Minibinder Design Against a CENP-V/GFA Domain-Containing Protein from Aspergillus

The target is a CENP-V/GFA domain-containing protein from Aspergillus; the sequence shown may be one domain of it.

Target: MPYIGQCNCASVRISLPQPPANSVICHCTNCKKAGGGLFSVNYLVDENDMTVEDPNEVKKVYQDPNTRSGNKISRHFCSSCGSPLYTLTPGRPGKAFLKAPLFESIAPPSMAVFEEKQEAWAKVHL

Starting binder: MEGLRLVGASLNEDTGAALFRLRDEDGNIEEFDVPEDERDAFLEELAKYDPQAADPQAYLFIF

Folding the sequences together gives this model.
């Protein structure tokens, strides 16, 4: 069964062949700024498994040079509603970090990274 | 390391050391404070018992 998500305005739809078993939480500062939340929730997927439908051509890319690795990360987002969609990195060719909140049913996280950036007043228990 | 799986990672920005949080089969958390020059070896050893730790995407998020 395909697993289908969309940005807040529904202009961009992204689907996977099947729902992932687990997500990963990232507490890094860039994820907080990009999404406006305390962390991001991501599916680490093969880019070839993603089908991106953007009939109104509102998906845009921000090339983010401000990374720990020194790589420029490509942050794909909906320019109509601001929803973050997925990120790509030269450090992982062929992989995408797909934003799990685009989907109504979100797989639970199996791991959290950059936990040192987790806010002391809001704890995630895995 | 058998029976442990990685559930969290923290980085000490001053030293480069990582604190890895692993869950055992009983649900208890074990913490490993690993120096910067030993992080890759630690994750390689863990990958023999925890398939998630072998995932290259996990390395990207951690380091």
């Amino acid at each position: 069964m395909p697993y289908i998500g969309q940005c807040n305005c529904a202009s961009v739809r992204i689907s996977l062949p099947q729902p992932p078993a687990n997500s990963v939480i990232c507490h890094c500062t860039n994820c907080k700024k990009a999404g406006g939340g305390l962390f991001s929730v991501n599916y680490l997927v093969d880019e070839n498994d993603m089908t991106v439908e953007d009939p109104n051509e509102v998906k845009k890319v921000y090339q983010d040079p401000n990374t720990r690795s020194g790589n420029k990360i490509s942050r794909h987002f909906c320019s109509s509603c601001g929803s973050p969609l997925y990120t790509l990195t030269p450090g992982r060719p062929g992989k995408a970090f797909l934003k799990a909140p685009l989907f109504e049913s979100i797989a639970p996280p199996s791991m959290a990274v950059f936990e040192e950036k987790q806010e002391a007043w809001a704890k995630v228990h895995l | 390391m058998e029976g442990l799986r990685l559930v969290g990672a923290s980085l000490n920005e001053d030293t480069g050391a990582a604190l890895f949080r692993l869950r055992d089969e009983d649900g208890n958390i074990e913490e490993f404070d690993v120096p910067e020059d030993e992080r890759d070896a630690f994750l390689e050893e863990l990958a023999k018992y925890d398939p998630q730790a072998a995932d290259p995407q996990a390395y990207l998020f951690i380091f």

Everything below, structures and outcomes alike, is computed rather than measured: the verdicts come from a model's scoring of the predicted interface, not from a binding experiment.

1. The first edit is D55E, in the binder's second helix. The D55E variant is predicted to bind the target about as well as the incumbent, which stays in place. Asp55 has no steady contact with the target, and Glu55, one carbon longer, only grazes the target's Val24 and Leu44. The edit keeps the negative charge and disturbs no established contact, which probably explains the small effect.

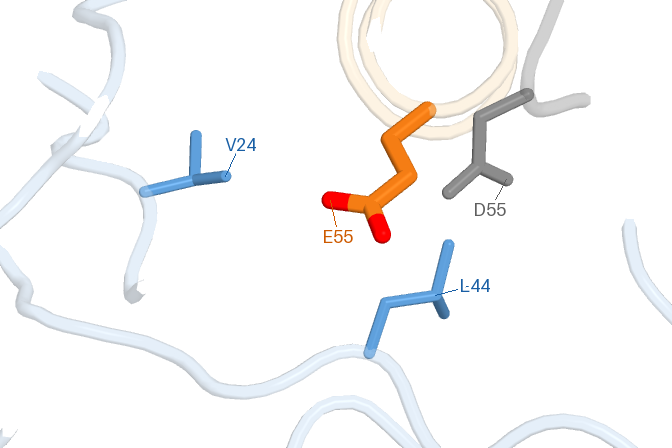
Close-up of D55E, with the old side chain in gray, the new one in orange and the target's Val24 and Leu44 in blue. Throughout, dashed lines are the polar contacts of just the one model drawn; the text counts only contacts that most of the models share.

2. The next design combines G8H/L11F/Q52M. With these edits, the binder is predicted to grip the target worse, and the incumbent is kept. In the incumbent, Gly8 lies lightly against the target's Met111, Ala112 and Glu115; Leu11 packs against Arg68 and its backbone hydrogen-bonds to Glu116; Gln52 hydrogen-bonds to Ser110. The variant has no reliable predicted pose, so the new contacts are unknown. Histidine's bulk in place of glycine, on a strand lying close to the target, is one likely contributor, but the three edits cannot be separated.

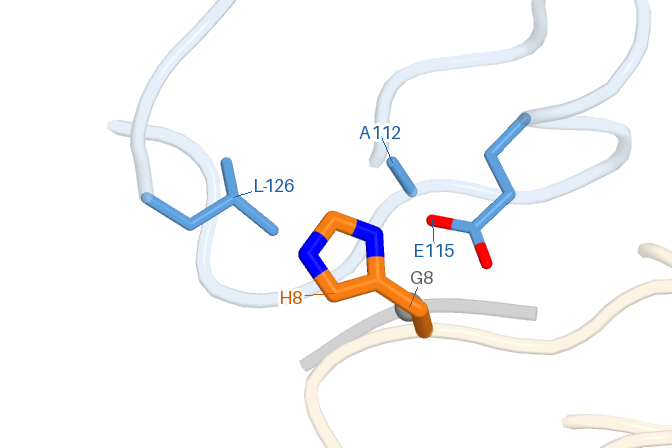
Close-up of G8H, with the target's Ala112, Glu115 and Leu126.

3. A58S/F63L changes the second helix and the loop at the binder's end. If the binder undergoes both edits, its complex with the target is expected to form about as readily as before, so the incumbent remains. Ala58 touches Leu44 and Met111 only lightly, whereas Ser58 hydrogen-bonds to the target's Arg92 and packs against Arg92 and Phe97. Phe63 merely brushes Arg68; Leu63 packs against Cys28, Asn30 and Phe114, and its backbone pairs with Arg68 and Ser69. The contacts do not explain why these additions bring no predicted gain.

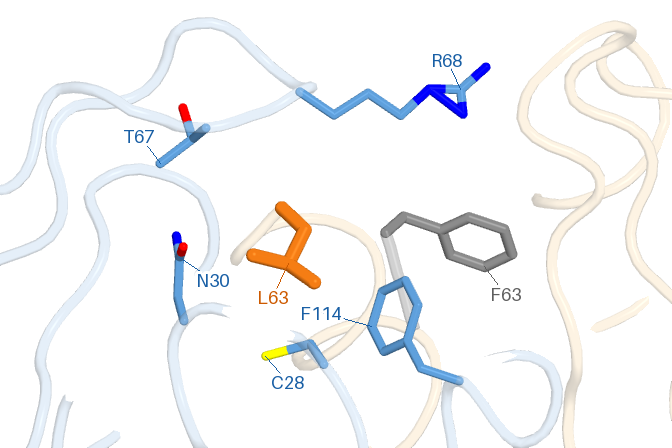
Close-up of F63L, the old binder laid onto the new pose, with the target's Cys28, Asn30, Thr67, Arg68 and Phe114.

4. L6V/R21K/F61I alters two strand residues and one in the second helix. Of the two, the incumbent and this variant, the better predicted binder of the target is the incumbent, which carries on. Its Leu6 packs against Met111, its Arg21 forms a salt bridge with Glu115, and its Phe61 fills a patch made by the target's Cys26, Leu44, Phe97 and Val113. No dependable pose is available for the variant. Lysine keeps the positive charge at 21, so the likelier weakness is the smaller side chains at 6 and 61, which offer less surface for packing; the trial does not isolate either.

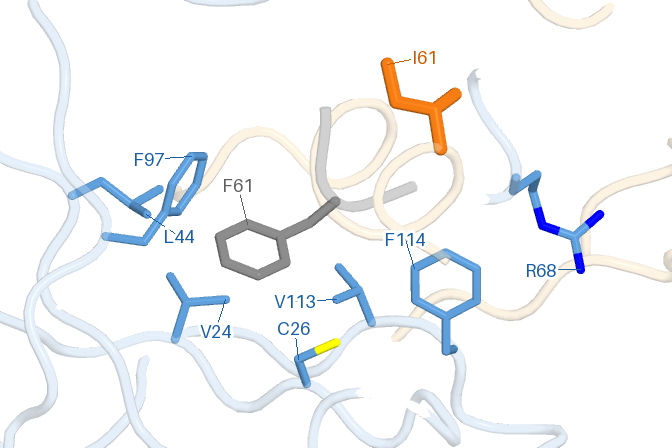
Close-up of F61I, the variant laid onto the earlier design's pose, with the target's Val24, Cys26, Leu44, Arg68, Phe97, Val113 and Phe114.

5. S10A/A58E/Y59K comes next. Flag on these three edits: a possible affinity loss, and a large one by the model's reckoning. The incumbent stays. None of the original residues does much: Ser10 lies lightly against Glu115 and Glu116, Ala58 against Leu44 and Met111, and Tyr59 against Arg92. Lost contacts therefore cannot account for the size of the drop, and the variant's own pose is uncertain. A plausible reason is that the edits bring two charged side chains to a helix face near the target's nonpolar Leu44 and Met111.

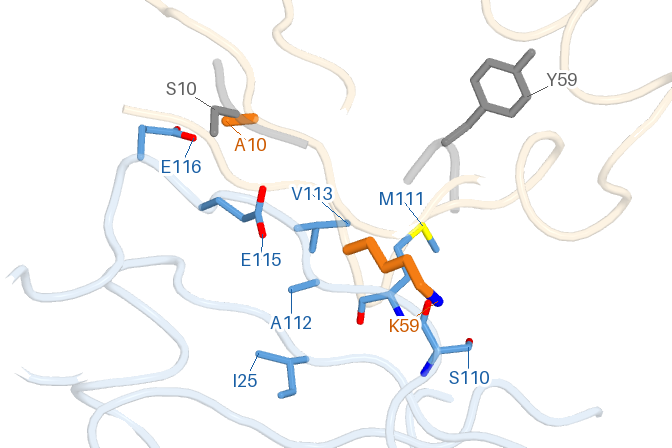
Close-up of S10A and Y59K, the variant laid onto the earlier design's pose, with the target's Ile25, Ser110, Met111, Ala112, Val113, Glu115 and Glu116.

6. E13D/R21E/F61M touches a loop, a strand and the second helix. Predicted binding affinity following these edits turns out lower, and the incumbent is retained. Its Glu13 sits near the like-charged Glu116 but forms a salt bridge with Lys117, Arg21 pairs with Glu115, and Phe61 packs into the patch around Leu44 and Phe97. The model gives no trustworthy pose for the variant. Asp13 preserves its charge, but Glu21 reverses one, placing a negative side chain where the target already presents Glu115. That repulsion is a probable cause, though F61M may also contribute.

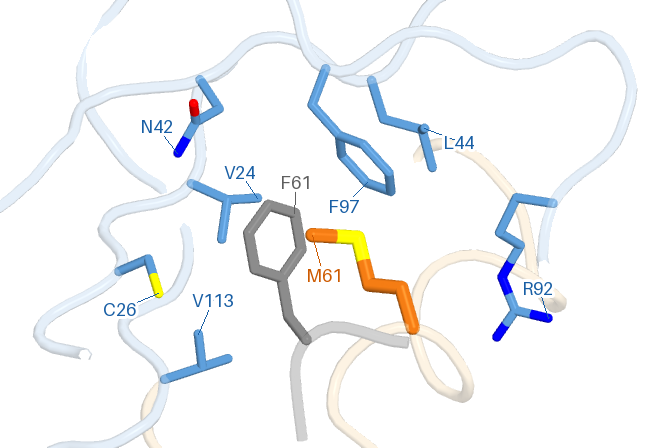
Close-up of F61M, with the target's Val24, Cys26, Asn42, Leu44, Arg92, Phe97 and Val113.

7. L6I/G8N/E13W changes two positions on the first strand and one in the loop after it. The variant is predicted to bind the target far less tightly than the incumbent, which again stands. Leu6 packs against Met111, Gly8 makes light contact with Met111, Ala112 and Glu115, and Glu13 bridges to Lys117. Where the new side chains settle is unclear. Tryptophan has no charge with which to replace the salt bridge to Lys117, a likely part of the loss, but the shares of the three edits remain unresolved.

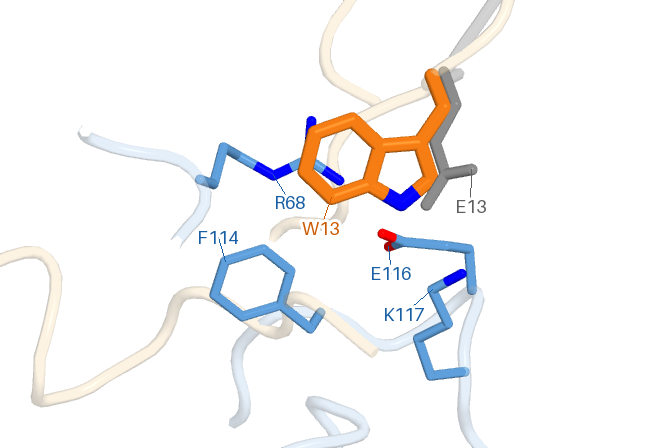
Close-up of E13W, the variant laid onto the earlier design's pose, with the target's Arg68, Phe114, Glu116 and Lys117.

8. Y59M is a single edit in the second helix. With it, the binder is predicted to grip the target about the same, so the incumbent does not change. Tyr59 only skims the target's Arg92, and Met59 has no steady contact at all. Little is lost because, in this pose, the tyrosine contributes little to begin with.

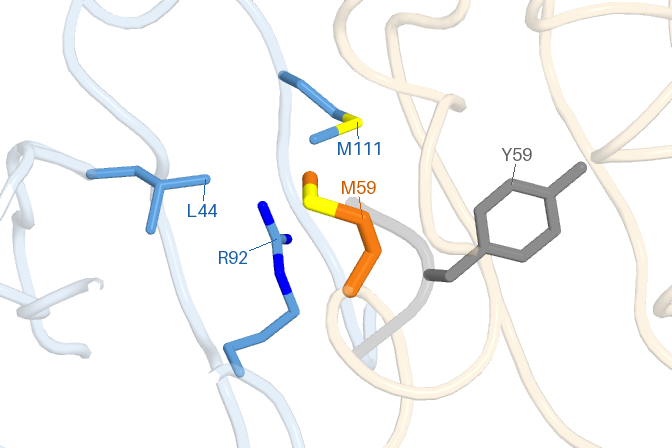
Close-up of Y59M, with the target's Leu44, Arg92 and Met111.

9. Q57A/L60M edits two more positions on that helix. If the binder undergoes both, its complex with the target is expected to form more readily, and the variant becomes the new incumbent. Gln57 packs against Leu44 and Lys95, while Ala57 only grazes Met111 and Val113. Leu60 packs against Arg92, while Met60 packs against Val113 and Phe114. Elsewhere, Pro56 gains packing on Val24 and Leu44, and the backbone of Asp55 gains a hydrogen bond to Arg92; the hydrogen bonds from Ala9's backbone to Glu115 and from Gln52 to Ser110 disappear. The gain plausibly comes from more nonpolar packing, but it belongs to the pair, not to either edit alone.

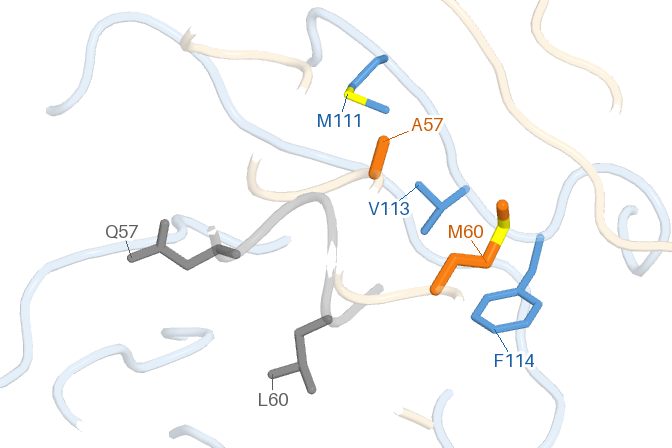
Close-up of L60M and Q57A, the old binder laid onto the new pose, with the target's Met111, Val113 and Phe114.

10. A9F is made on the first strand of the new incumbent. Of the two, the better predicted binder of the target is the incumbent, by a wide margin, and it is kept. Phe9 retains the backbone pairing with Ala112, Phe114 and Glu115 and even adds packing on Val113 and Phe114. But the pose shifts: Asp55 loses its backbone hydrogen bond and salt bridge to Arg92, and Pro56 loses its packing on Val24. The likely reason is size, with the large ring disturbing contacts made by the helix.

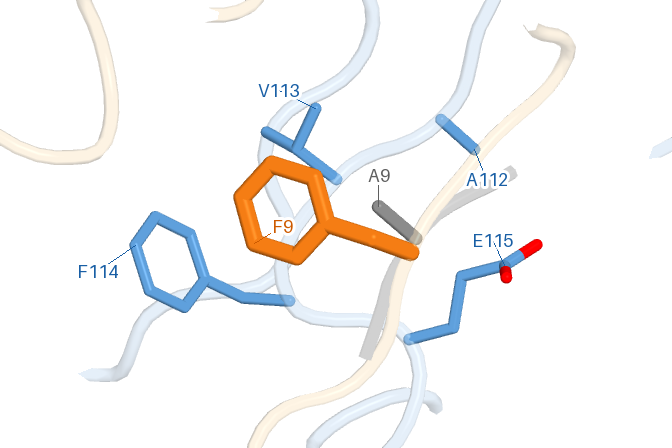
Close-up of A9F, with the target's Ala112, Val113, Phe114 and Glu115.

11. A53G removes a methyl group from the second helix. Flag on A53G: a possible affinity gain according to the model, enough for the variant to become the incumbent. Both Ala53 and Gly53 make only slight contact with the target's Met111. The listed contacts therefore do not explain the improvement, and any account based on the smaller side chain would be a guess.

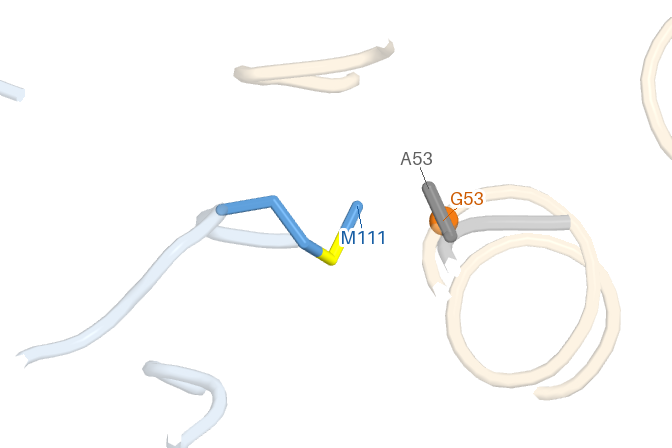
Close-up of A53G, with the target's Met111.

12. D55E returns, now on a changed background. Predicted binding affinity following the edit turns out essentially unchanged, and the incumbent is left as it is. Here Asp55 does have work to do: it packs on Leu44, forms a salt bridge with Arg92, and its backbone hydrogen-bonds to the same arginine. Glu55 still packs on Leu44 but forms its salt bridge with Lys95 instead. One positive partner replaces another, which probably keeps the balance level.

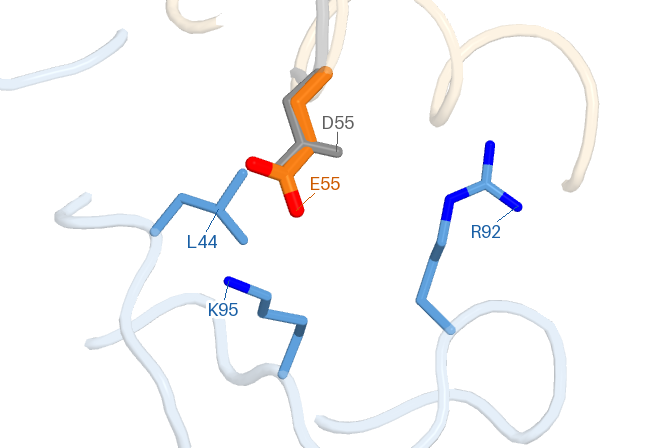
Close-up of D55E, with the target's Leu44, Arg92 and Lys95.

13. E13Q/D55E/A57R is the next combination. The variant is predicted to bind the target far less tightly than the incumbent, which is not replaced. Glu13 packs on Arg68 and forms a salt bridge with Lys117; Gln13 hydrogen-bonds to Glu116 instead. Glu55 holds a salt bridge with Arg92. Ala57 lightly touches Met111 and Val113, whereas Arg57 only brushes Arg92. Pro56 also loses its packing on Val24 and Leu44, and Tyr59 its packing on Thr89. Since D55E alone makes little difference on this same background, suspicion falls on the other two edits, which respectively remove a useful negative charge and add a positive one near Arg92.

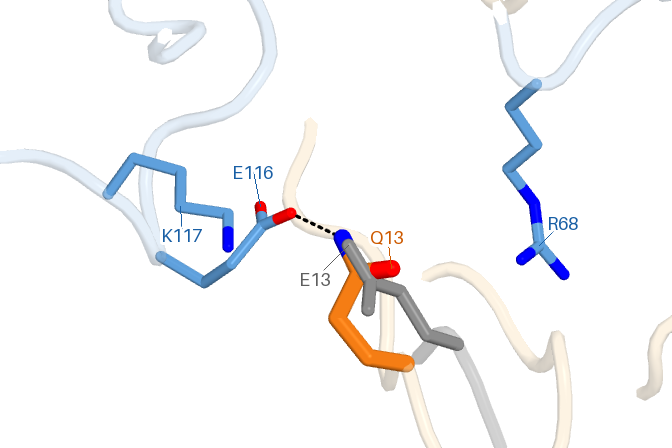
Close-up of E13Q, with the target's Arg68, Glu116 and Lys117.

14. M60V tests position 60 alone. With this edit, the binder is predicted to grip the target much worse, so Met60 and the incumbent stay. Met60 packs on Val113 and Phe114; Val60 has no steady contact. Some contacts appear elsewhere, including Tyr59 on Val24 and Ile62 on Phe97, but Asp55 loses its packing on Leu44 and its salt bridge with Arg92, and Pro56 leaves Val24. Valine is shorter than methionine, and probably too short to maintain the packing.

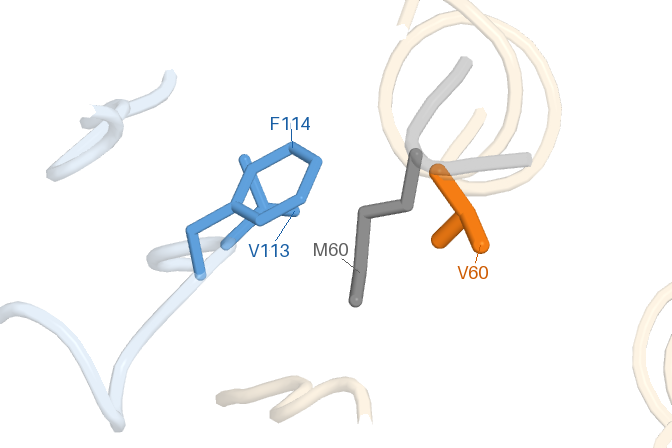
Close-up of M60V, with the target's Val113 and Phe114.

15. A9V/E13K/F63W spreads its edits over the first strand, the following loop and the binder's end. If the binder undergoes all three, its complex with the target is expected to form far less readily, and the incumbent holds. Val9 keeps the strand's backbone pairing and adds packing on Val113. Lys13 merely brushes Arg68, where Glu13 had packed on it and bridged to Lys117. Trp63 packs on Cys28 and Phe114 but gives up Phe63's backbone pairing with Arg68 and Ser69. Pro56 also leaves Val24 and Leu44. The charge reversal at 13, which sets lysine near two positive target residues, is a likely contributor, but not an isolated one.

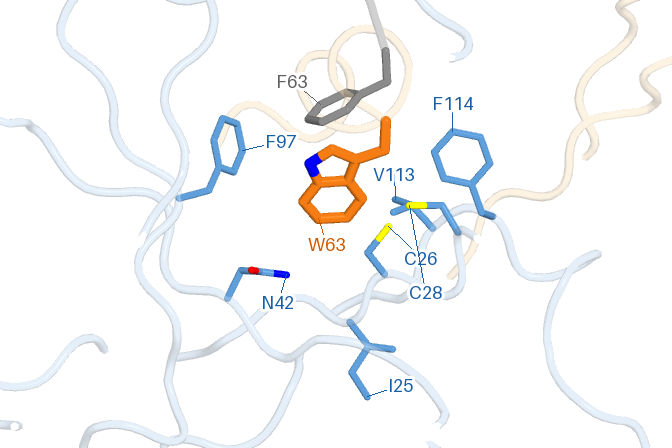
Close-up of F63W, with the target's Ile25, Cys26, Cys28, Asn42, Phe97, Val113 and Phe114.

16. D40E/D55E/A58S joins one edit in the first helix to two in the second. Of the two, the better predicted binder of the target is the variant, which becomes the incumbent. Neither Asp40 nor Glu40 has a steady contact with the target. Glu55 exchanges the salt bridge with Arg92 for one with Lys95 and keeps its packing on Leu44. Ala58 has no steady contact, while Ser58 hydrogen-bonds to Arg92. D55E alone is roughly neutral on this background, so the new polar contact from Ser58 is a reasonable candidate for the gain, though A58S is never tried by itself.

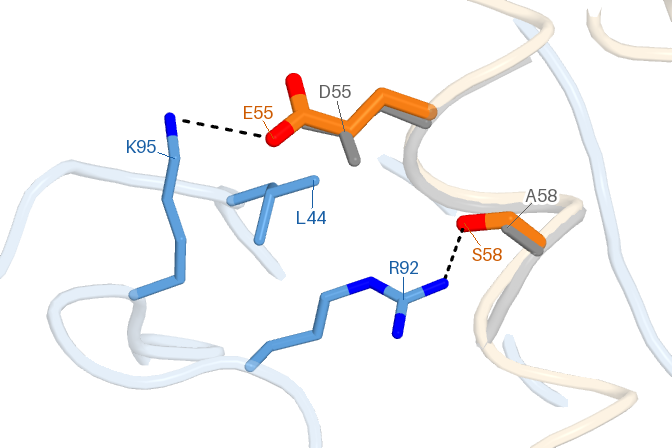
Close-up of D55E and A58S, with the target's Leu44, Arg92 and Lys95.

This last variant is the overall best, predicted to bind far better than the starting design, with a confidently modelled interface. It carries D40E, A53G, D55E, Q57A, A58S and L60M.

Best design: MEGLRLVGASLNEDTGAALFRLRDEDGNIEEFDVPEDEREAFLEELAKYDPQGAEPASYMFIF

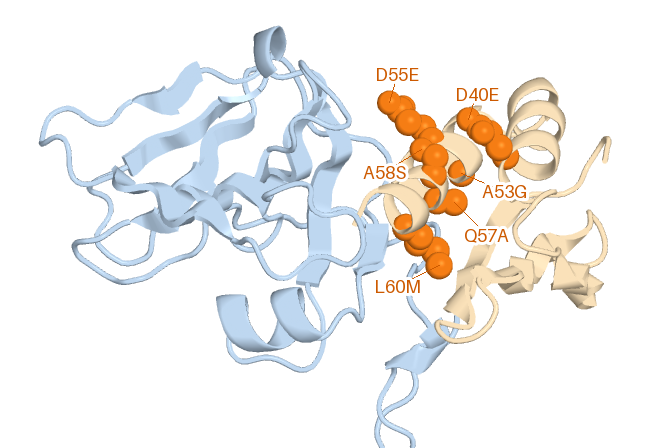
The whole final complex, with the target in pale blue, the binder in pale orange and the side chains that differ from the start as orange spheres.

What the predictions favor for this target is a strand and a helix doing different jobs. The first strand pairs through its backbone: Val7, Ala9 and Leu11 reach the target's Ala112, Phe114, Glu115 and Glu116. Position 9 favors a small side chain; phenylalanine alone is costly there, and valine appears only in a losing combination. Leu6 supplies nonpolar packing on Met111. Its valine and isoleucine replacements, like the larger residues at Gly8, also lose only in company, so caution there is provisional.

Charge should complement the target. Glu13 faces Lys117 and Arg21 faces Glu115, and the predictions give no support to neutral or reversed charges at these positions, although no such edit is tested alone. Position 55 accepts either acid, since both find a positive partner in Arg92 or Lys95.

The second helix needs nonpolar reach and modest size. Met60 packs on Val113 and Phe114, and valine is a clear predicted loss in its place. Pro56 covers Val24, Leu44 and Met111, while Tyr59 packs on Leu44, Thr89, Arg92 and Phe97; methionine is tolerated at 59 only on the starting background, where tyrosine does little. Small residues suit 53, 57 and 58, with serine at 58 adding a hydrogen bond to Arg92. At the end of the chain, Ile62 and Phe63 combine packing with backbone hydrogen bonds to the loop around Ser69.

What to avoid, on these predictions, is bulk at position 9, a short side chain at 60, and, more tentatively, charged side chains at 57 and 58 or a lost negative charge at 13.